# Designing a minibinder against a bacterial winged helix protein

The target is a bacterial winged helix DNA-binding protein, or possibly one domain of it.

Target sequence: MDEPTKLDNSIRFGPRLGYASRQWRRAVDERLQPFGLTEATWLPLLHIARNEPLRQKDLAEVVGIECSTLVRLIDALDNGGLIKRVPDGDDRRAKLLSLTPSGRLLVGKVEAAAAVIRRQIFAGISEEELAIALNVIERICDGLNRTWTQDPEDAV

Starting binder: PPLSEEERREREIEELQEILVILFEKLDAVPPGDKKTKKEIYDRIKRVWERIDELVGNKSFYSFFKNQ

The predicted pose of the binder on its target:
Amino acid sequence: MDEPTKLDNSIRFGPRLGYASRQWRRAVDERLQPFGLTEATWLPLLHIARNEPLRQKDLAEVVGIECSTLVRLIDALDNGGLIKRVPDGDDRRAKLLSLTPSGRLLVGKVEAAAAVIRRQIFAGISEEELAIALNVIERICDGLNRTWTQDPEDAV
Amino acid sequence: PPLSEEERREREIEELQEILVILFEKLDAVPPGDKKTKKEIYDRIKRVWERIDELVGNKSFYSFFKNQ
């Protein structure tokens, strides 16, 4: 049997990673939507949970929406008791985002739905295989950050 | 050694979270046309979530869900 070339795998990896990411998020969303949770709600909360305290502009970049749109979402989450705004120091006008206990419980519900997906998907994948895949993804992220942040002029 | 009240509460919450995982798995297994069974499982999930919230003492959580 001819092995796939390394060039073949490198060409396919990006599209497959993107597809897997989208399908993962869709699977979580489908399980939570009947309970009134939408991706627009649970995705920002998940990012805050993992990076709190978090600046609003950093959240907008991760979620991939305009800051003006995110402001309305943040106001809704705050009114719902899911997040709070904390000063970035006593004298600063910039605000940091953090979860309330309610927000943490909502993230816990997201994780419960995600756990179902993990059991189904990883049943045939060993811990060793998963660890290798994670390492590869992390190295790709590191490489992209170094390449694109250190050479802005050569965008050929 | 006997668990503290806080440790017992944490353990009950963990058990309830495992029950949620099982309920979501059961929900996935329900045939697409069996809306009655799906509703029964949805209601069980909601009650488990309510119990977790009682153990943590947070009531604003359910108000947000009703208004979405």

All structures and outcomes below were computed from models of the binding interface, not measured.

## The binder's second helix

Asp53Pro was predicted to bind worse than the starting design. Neither could be placed reliably on the target, so contacts offer no explanation, though proline tends to disrupt helices. The start remained the current lead.

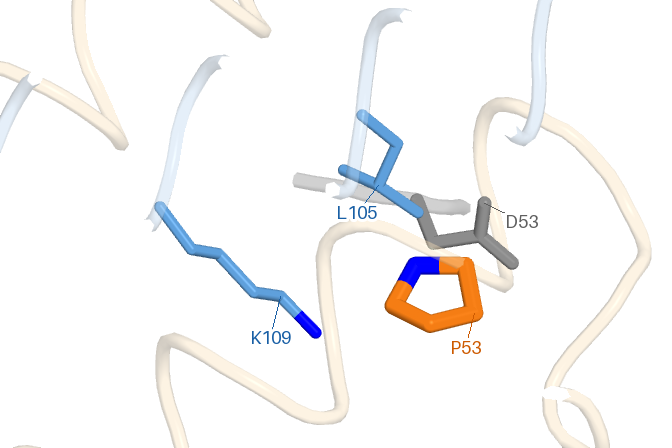
Asp53Pro with target Leu105 and Lys109; close-ups show old side chains in gray, new ones in orange and target residues in blue. In every panel, a dashed line is a polar contact in that particular model; some don't hold up in repeat predictions, and the text doesn't count them.

Trp49Phe/Ile52Ser was predicted to bind far better and became the current lead. A defined complex emerged, with Phe49 against the target's Phe35, Leu37 and Lys109, and Ser52 against its Leu105. Smaller side chains may have let the helix settle closer, though neither substitution was tested alone.

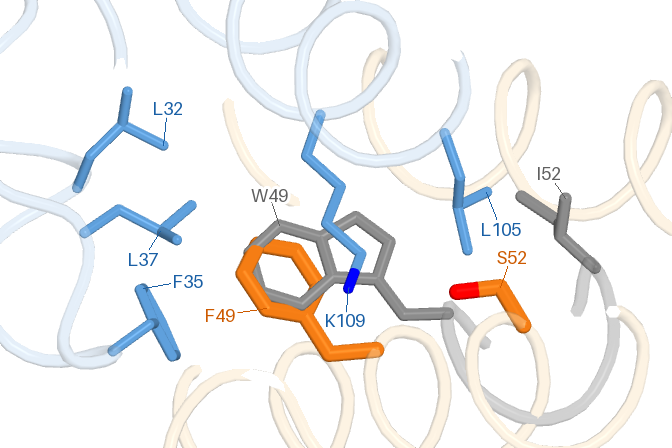
Trp49Phe/Ile52Ser with target Leu32, Phe35, Leu37, Leu105 and Lys109.

With Phe49Trp/Ser52Ile/Val56Gly/Phe64Tyr, predicted binding was far worse, and the variant was dropped. The binding mode became uncertain. Besides restoring the bulkier starting residues, this variant removed the valine that touched target Leu105 and altered the ring beside target Ala76, so several causes were possible.

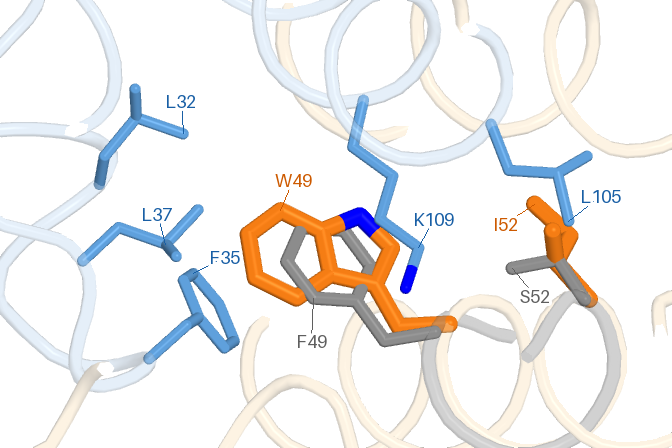
Phe49Trp/Ser52Ile with target Leu32, Phe35, Leu37, Leu105 and Lys109.

## The flanking helices and the Phe35 loop

Phe65Leu left predicted binding about the same and was not kept. In the binder's third helix, leucine preserved the contact with target Thr41 and added Leu37, suggesting that an aromatic ring was dispensable here.

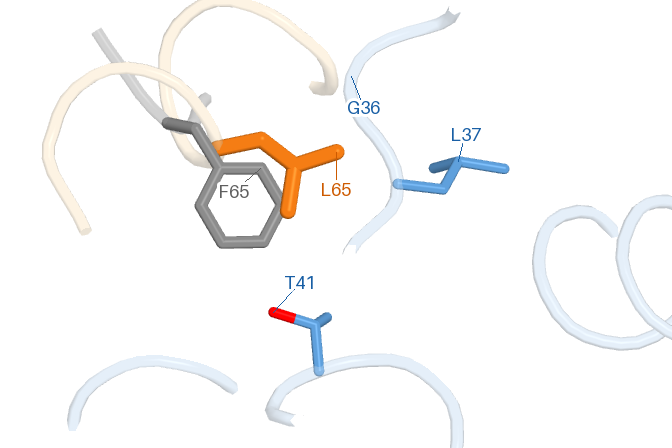
Phe65Leu with target Gly36, Leu37 and Thr41.

Phe24Tyr/Tyr42Glu was predicted to bind worse and was set aside. In the first helix, Tyr24 kept the phenylalanine's contacts with target Arg31, Phe35, Ala112 and Ala113, reached Val116 and hydrogen-bonded to the Arg31 backbone. In the second, Glu42 still met target Phe35 but lost Pro34. Polar groups in these largely nonpolar surroundings may have cost more than the new bond returned.

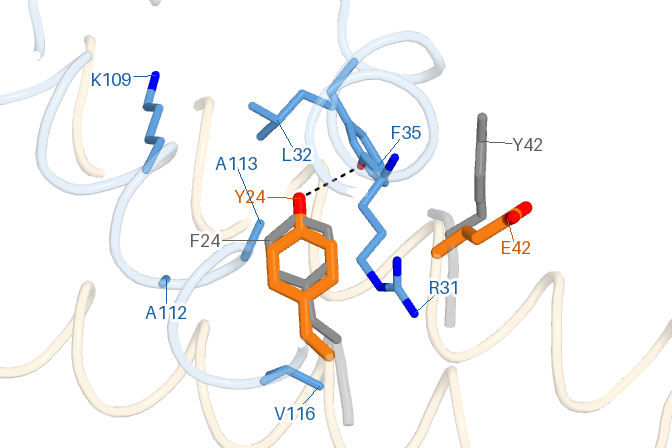
Phe24Tyr/Tyr42Glu with target Arg31, Leu32, Phe35, Lys109, Ala112, Ala113 and Val116.

## Around the target's Lys109 and Leu105

Gln17Asp/Lys46Arg/Asp53Ile/Ser60Arg was predicted to bind better and became the current lead. Asp17, still against target Gly108, took over the salt bridge to Lys109 from position 53, where isoleucine now grazed target Leu105. Binder Ser52 also gained a hydrogen bond to Lys109, while Arg46 stayed on target Phe35.

In the third helix, Ser60 had lacked a steady partner. Arg60 formed a salt bridge with target Asp78 and hydrogen bonds to the backbone of Asp78 and Asn79. The new polar pairings plausibly helped, but no single substitution could be credited.

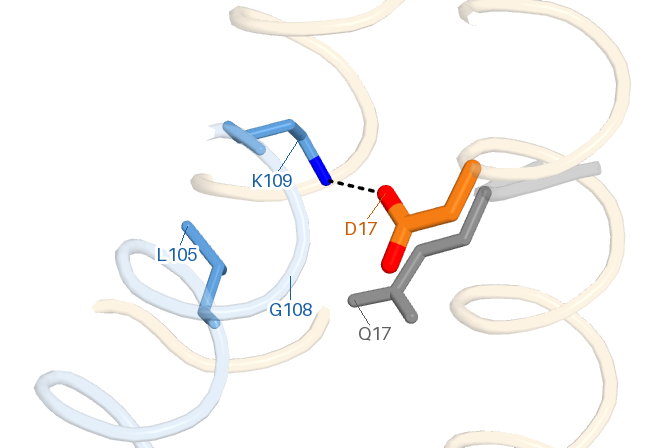
Gln17Asp with target Leu105, Gly108 and Lys109.

Val56Lys made predicted binding far worse and was rejected. Valine, in the second helix, had nestled against target Pro101, Ser102 and Leu105; with lysine, no reliable complex emerged. A long, charged side chain probably fit poorly where a compact nonpolar one had sat.

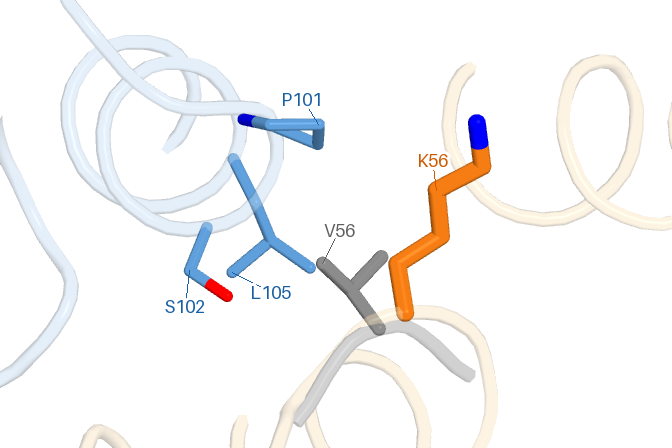
Val56Lys with target Pro101, Ser102 and Leu105.

## The first helix, from target Gly108 to Gln120

Ile13Leu/Leu20Met/Asp28Gly/Phe65His was predicted to bind worse than the current lead, which stayed in place. Position 13 lost a faint contact with target Lys109, and Met20 met target Phe35 instead of Lys109 and Ala112. Gly28 gave up the aspartate's salt bridge to target Arg31 and hydrogen bond to Gln120, while His65 left target Gly36. Any of these changes could have contributed.

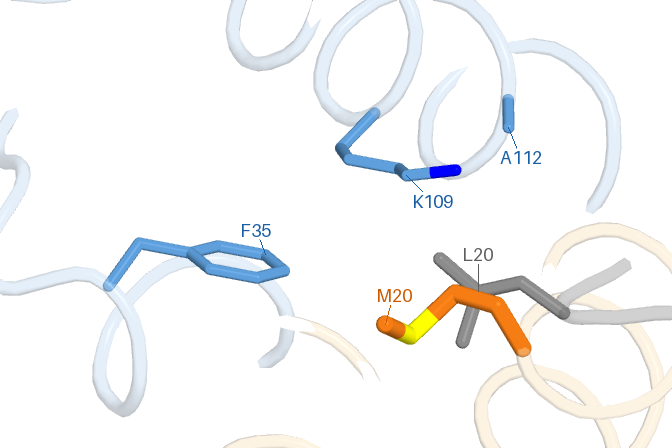
Leu20Met with target Phe35, Lys109 and Ala112.

For Asp17Gln/Val21Tyr/Ser52Val/Val56Leu, the prediction was far worse binding, and the lead stood. The variant had no well-defined position on the target. It removed the charge and hydroxyl that had engaged target Lys109, and enlarged the valines lying against target Ala112 and Val116 (position 21) and Leu105 (position 56). Lost polar bonds and crowding were both plausible causes.

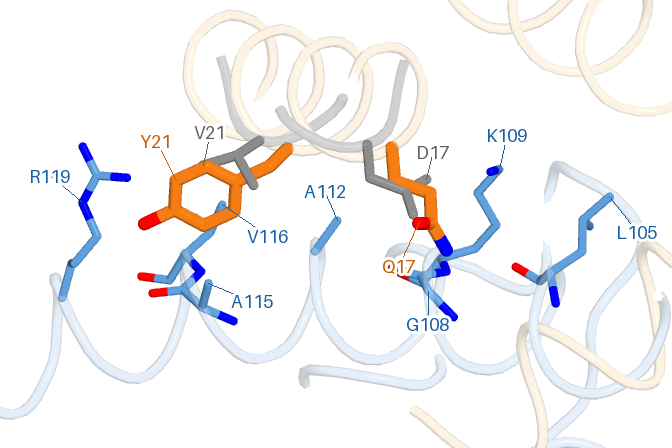
Val21Tyr/Asp17Gln, laid onto the earlier design's pose, with target Leu105, Gly108, Lys109, Ala112, Ala115, Val116 and Arg119.

Asp28Glu was predicted to bind worse and was not adopted. Glutamate kept the salt bridge to target Arg31 but merely rested against Gln120, losing the hydrogen bond. The shorter aspartate apparently had the reach to satisfy both partners.

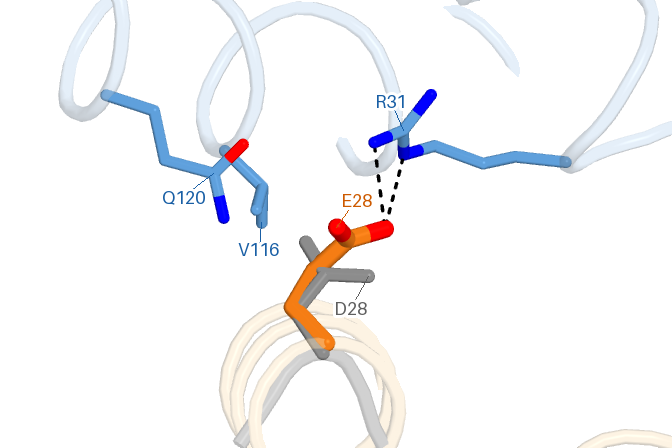
Asp28Glu with target Arg31, Val116 and Gln120.

Predicted binding was far worse with Phe24Glu/Ser52Tyr, which was discarded. Its placement was too uncertain to assign contacts. Glutamate replaced a ring that had lain against target Arg31, Ala112, Ala113 and Val116, and tyrosine put a large ring where serine had fitted beside Leu105 and Lys109. Either could have unseated the binder.

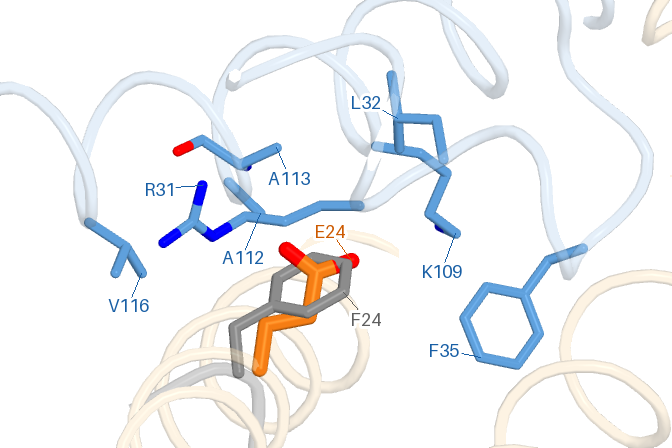
Phe24Glu, laid onto the earlier design's pose, with target Arg31, Leu32, Phe35, Lys109, Ala112, Ala113 and Val116.

## The third helix and the target's Leu82

Phe64Trp was predicted to bind better and became the current lead. Tryptophan retained the contacts with target Thr41, Gly80 and Leu82 and extended to Leu106. The larger ring probably covered more nonpolar surface.

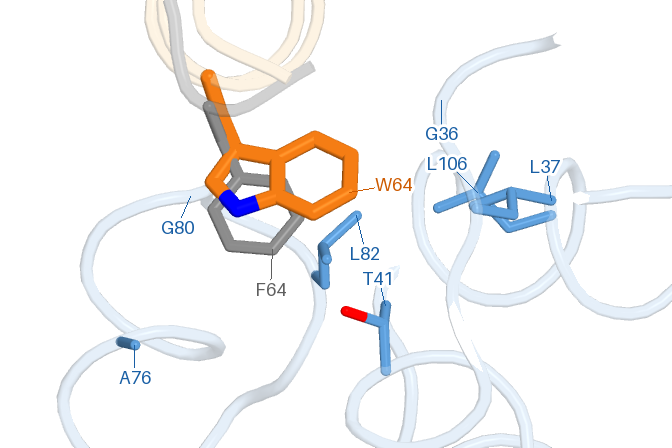
Phe64Trp with target Gly36, Leu37, Thr41, Ala76, Gly80, Leu82 and Leu106.

Asp17Tyr/Ile45Met/Arg60Leu/Phe61Val was predicted to bind far worse and went no further. No dependable arrangement was found. The variant removed the charges paired with target Lys109 and Asp78, altered the residue at 45 touching target Phe35, and shrank the side chain at 61 that had spanned target Leu82, Ser102, Leu105 and Leu106. These effects could not be separated.

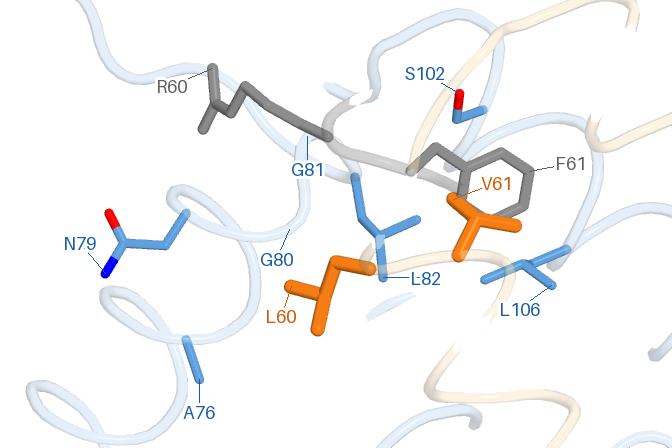
Phe61Val/Arg60Leu with target Ala76, Asn79, Gly80, Gly81, Leu82, Ser102 and Leu106.

Tyr42Leu/Phe61Leu improved predicted binding and took over as the current lead. Leu42 stayed on target Phe35, while Leu61 kept only Leu82. Binder Arg46 gained a hydrogen bond to the target's Pro34 backbone, and binder Asn58 bonded to its Ser102 and Gly80 backbone. Meanwhile, Arg60 lost target Asp78 and Trp64 lost target Thr41. A small reseating may have favored the new bonds, but this mixed exchange did not clearly explain the gain.

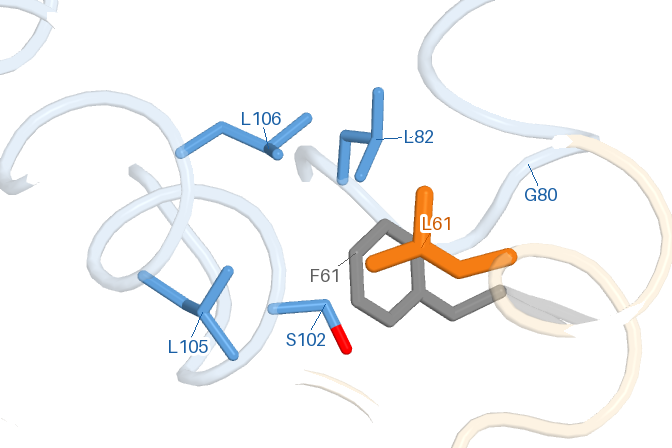
Phe61Leu with target Gly80, Leu82, Ser102, Leu105 and Leu106.

## Either side of the target's Phe35

Glu6Phe/Phe24Tyr was predicted to bind far worse and was not carried forward. Position 6 had no steady target contact before or after. Tyr24 again hydrogen-bonded to the target's Arg31 backbone, this time losing Ala112. Both variants containing Tyr24 fared worse, hinting that the hydroxyl was unwelcome, but it was never isolated and the contacts did not account for so large a drop.

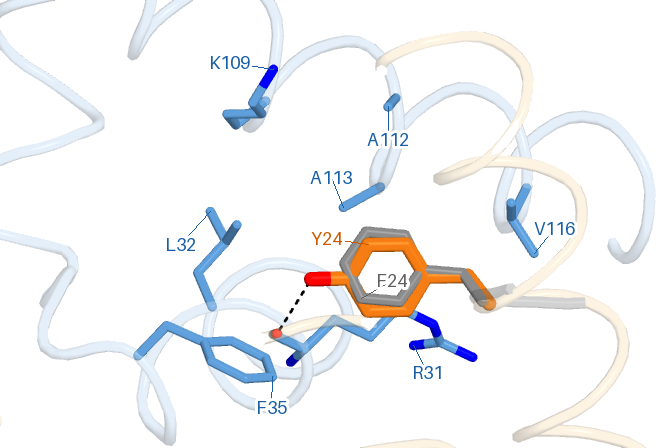
Phe24Tyr with target Arg31, Leu32, Phe35, Lys109, Ala112, Ala113 and Val116.

Ser52Leu/Phe65Leu gave far worse predicted binding, leaving the lead unchanged. Leu65 kept the phenylalanine's contact with target Phe35, but Leu52 lost both Leu105 and the hydrogen bond to Lys109. The binder shifted, pulling Asp17 off target Gly108 and Leu20 off Lys109 and Ala112. Since Phe65Leu alone had been neutral in an earlier lead, Ser52Leu was the likelier cause.

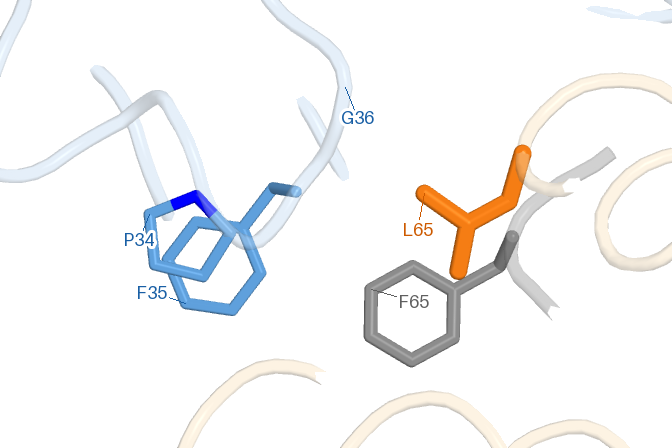
Phe65Leu with target Pro34, Phe35 and Gly36.

## What the target wants

The best design overall was the lead that emerged from Tyr42Leu/Phe61Leu. It had a confidently modelled interface and was predicted to bind far better than the start.

Final binder: PPLSEEERREREIEELDEILVILFEKLDAVPPGDKKTKKEILDRIRRVFERSIELVGNKRLYSWFKNQ

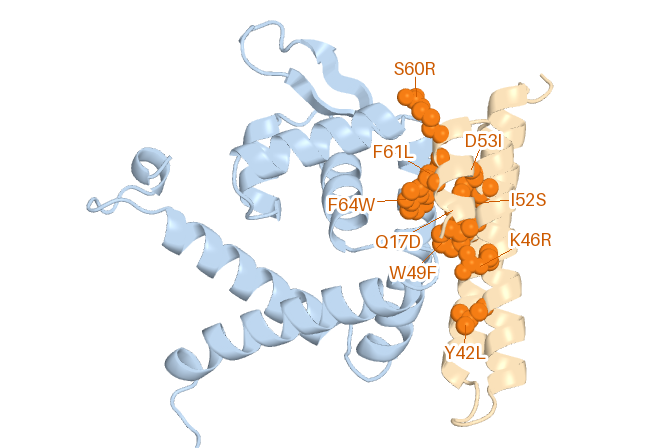
The whole final complex, with the target in pale blue, the binder in pale orange and side chains that differ from the start as orange spheres.

Along the binder's first helix, the predictions favored nonpolar Leu20, Val21 and Phe24 over the target's Ala112 patch. Acids bordered them: Asp17 paired with target Lys109, Glu25 with Arg119, and Asp28 with Arg31 and Gln120.

On the second helix, they favored Leu42, Ile45, Arg46 and Phe49 around target Phe35, with small, polar Ser52 bonding to Lys109 and nonpolar Ile53 and Val56 against Leu105. Beyond it, binder Asn58 and Arg60 supplied hydrogen bonds near target Gly80, and Leu61 covered Leu82. Tryptophan was preferred at 64, although in the final model it lay against target Gly36 rather than Leu106.

The clearest things to avoid, by these predictions, were lysine at binder position 56 and the longer acid at 28. Larger nonpolar or aromatic residues at 52, tryptophan at 49, and tyrosine or glutamate at 24 were also disfavored, though they were only seen alongside other substitutions.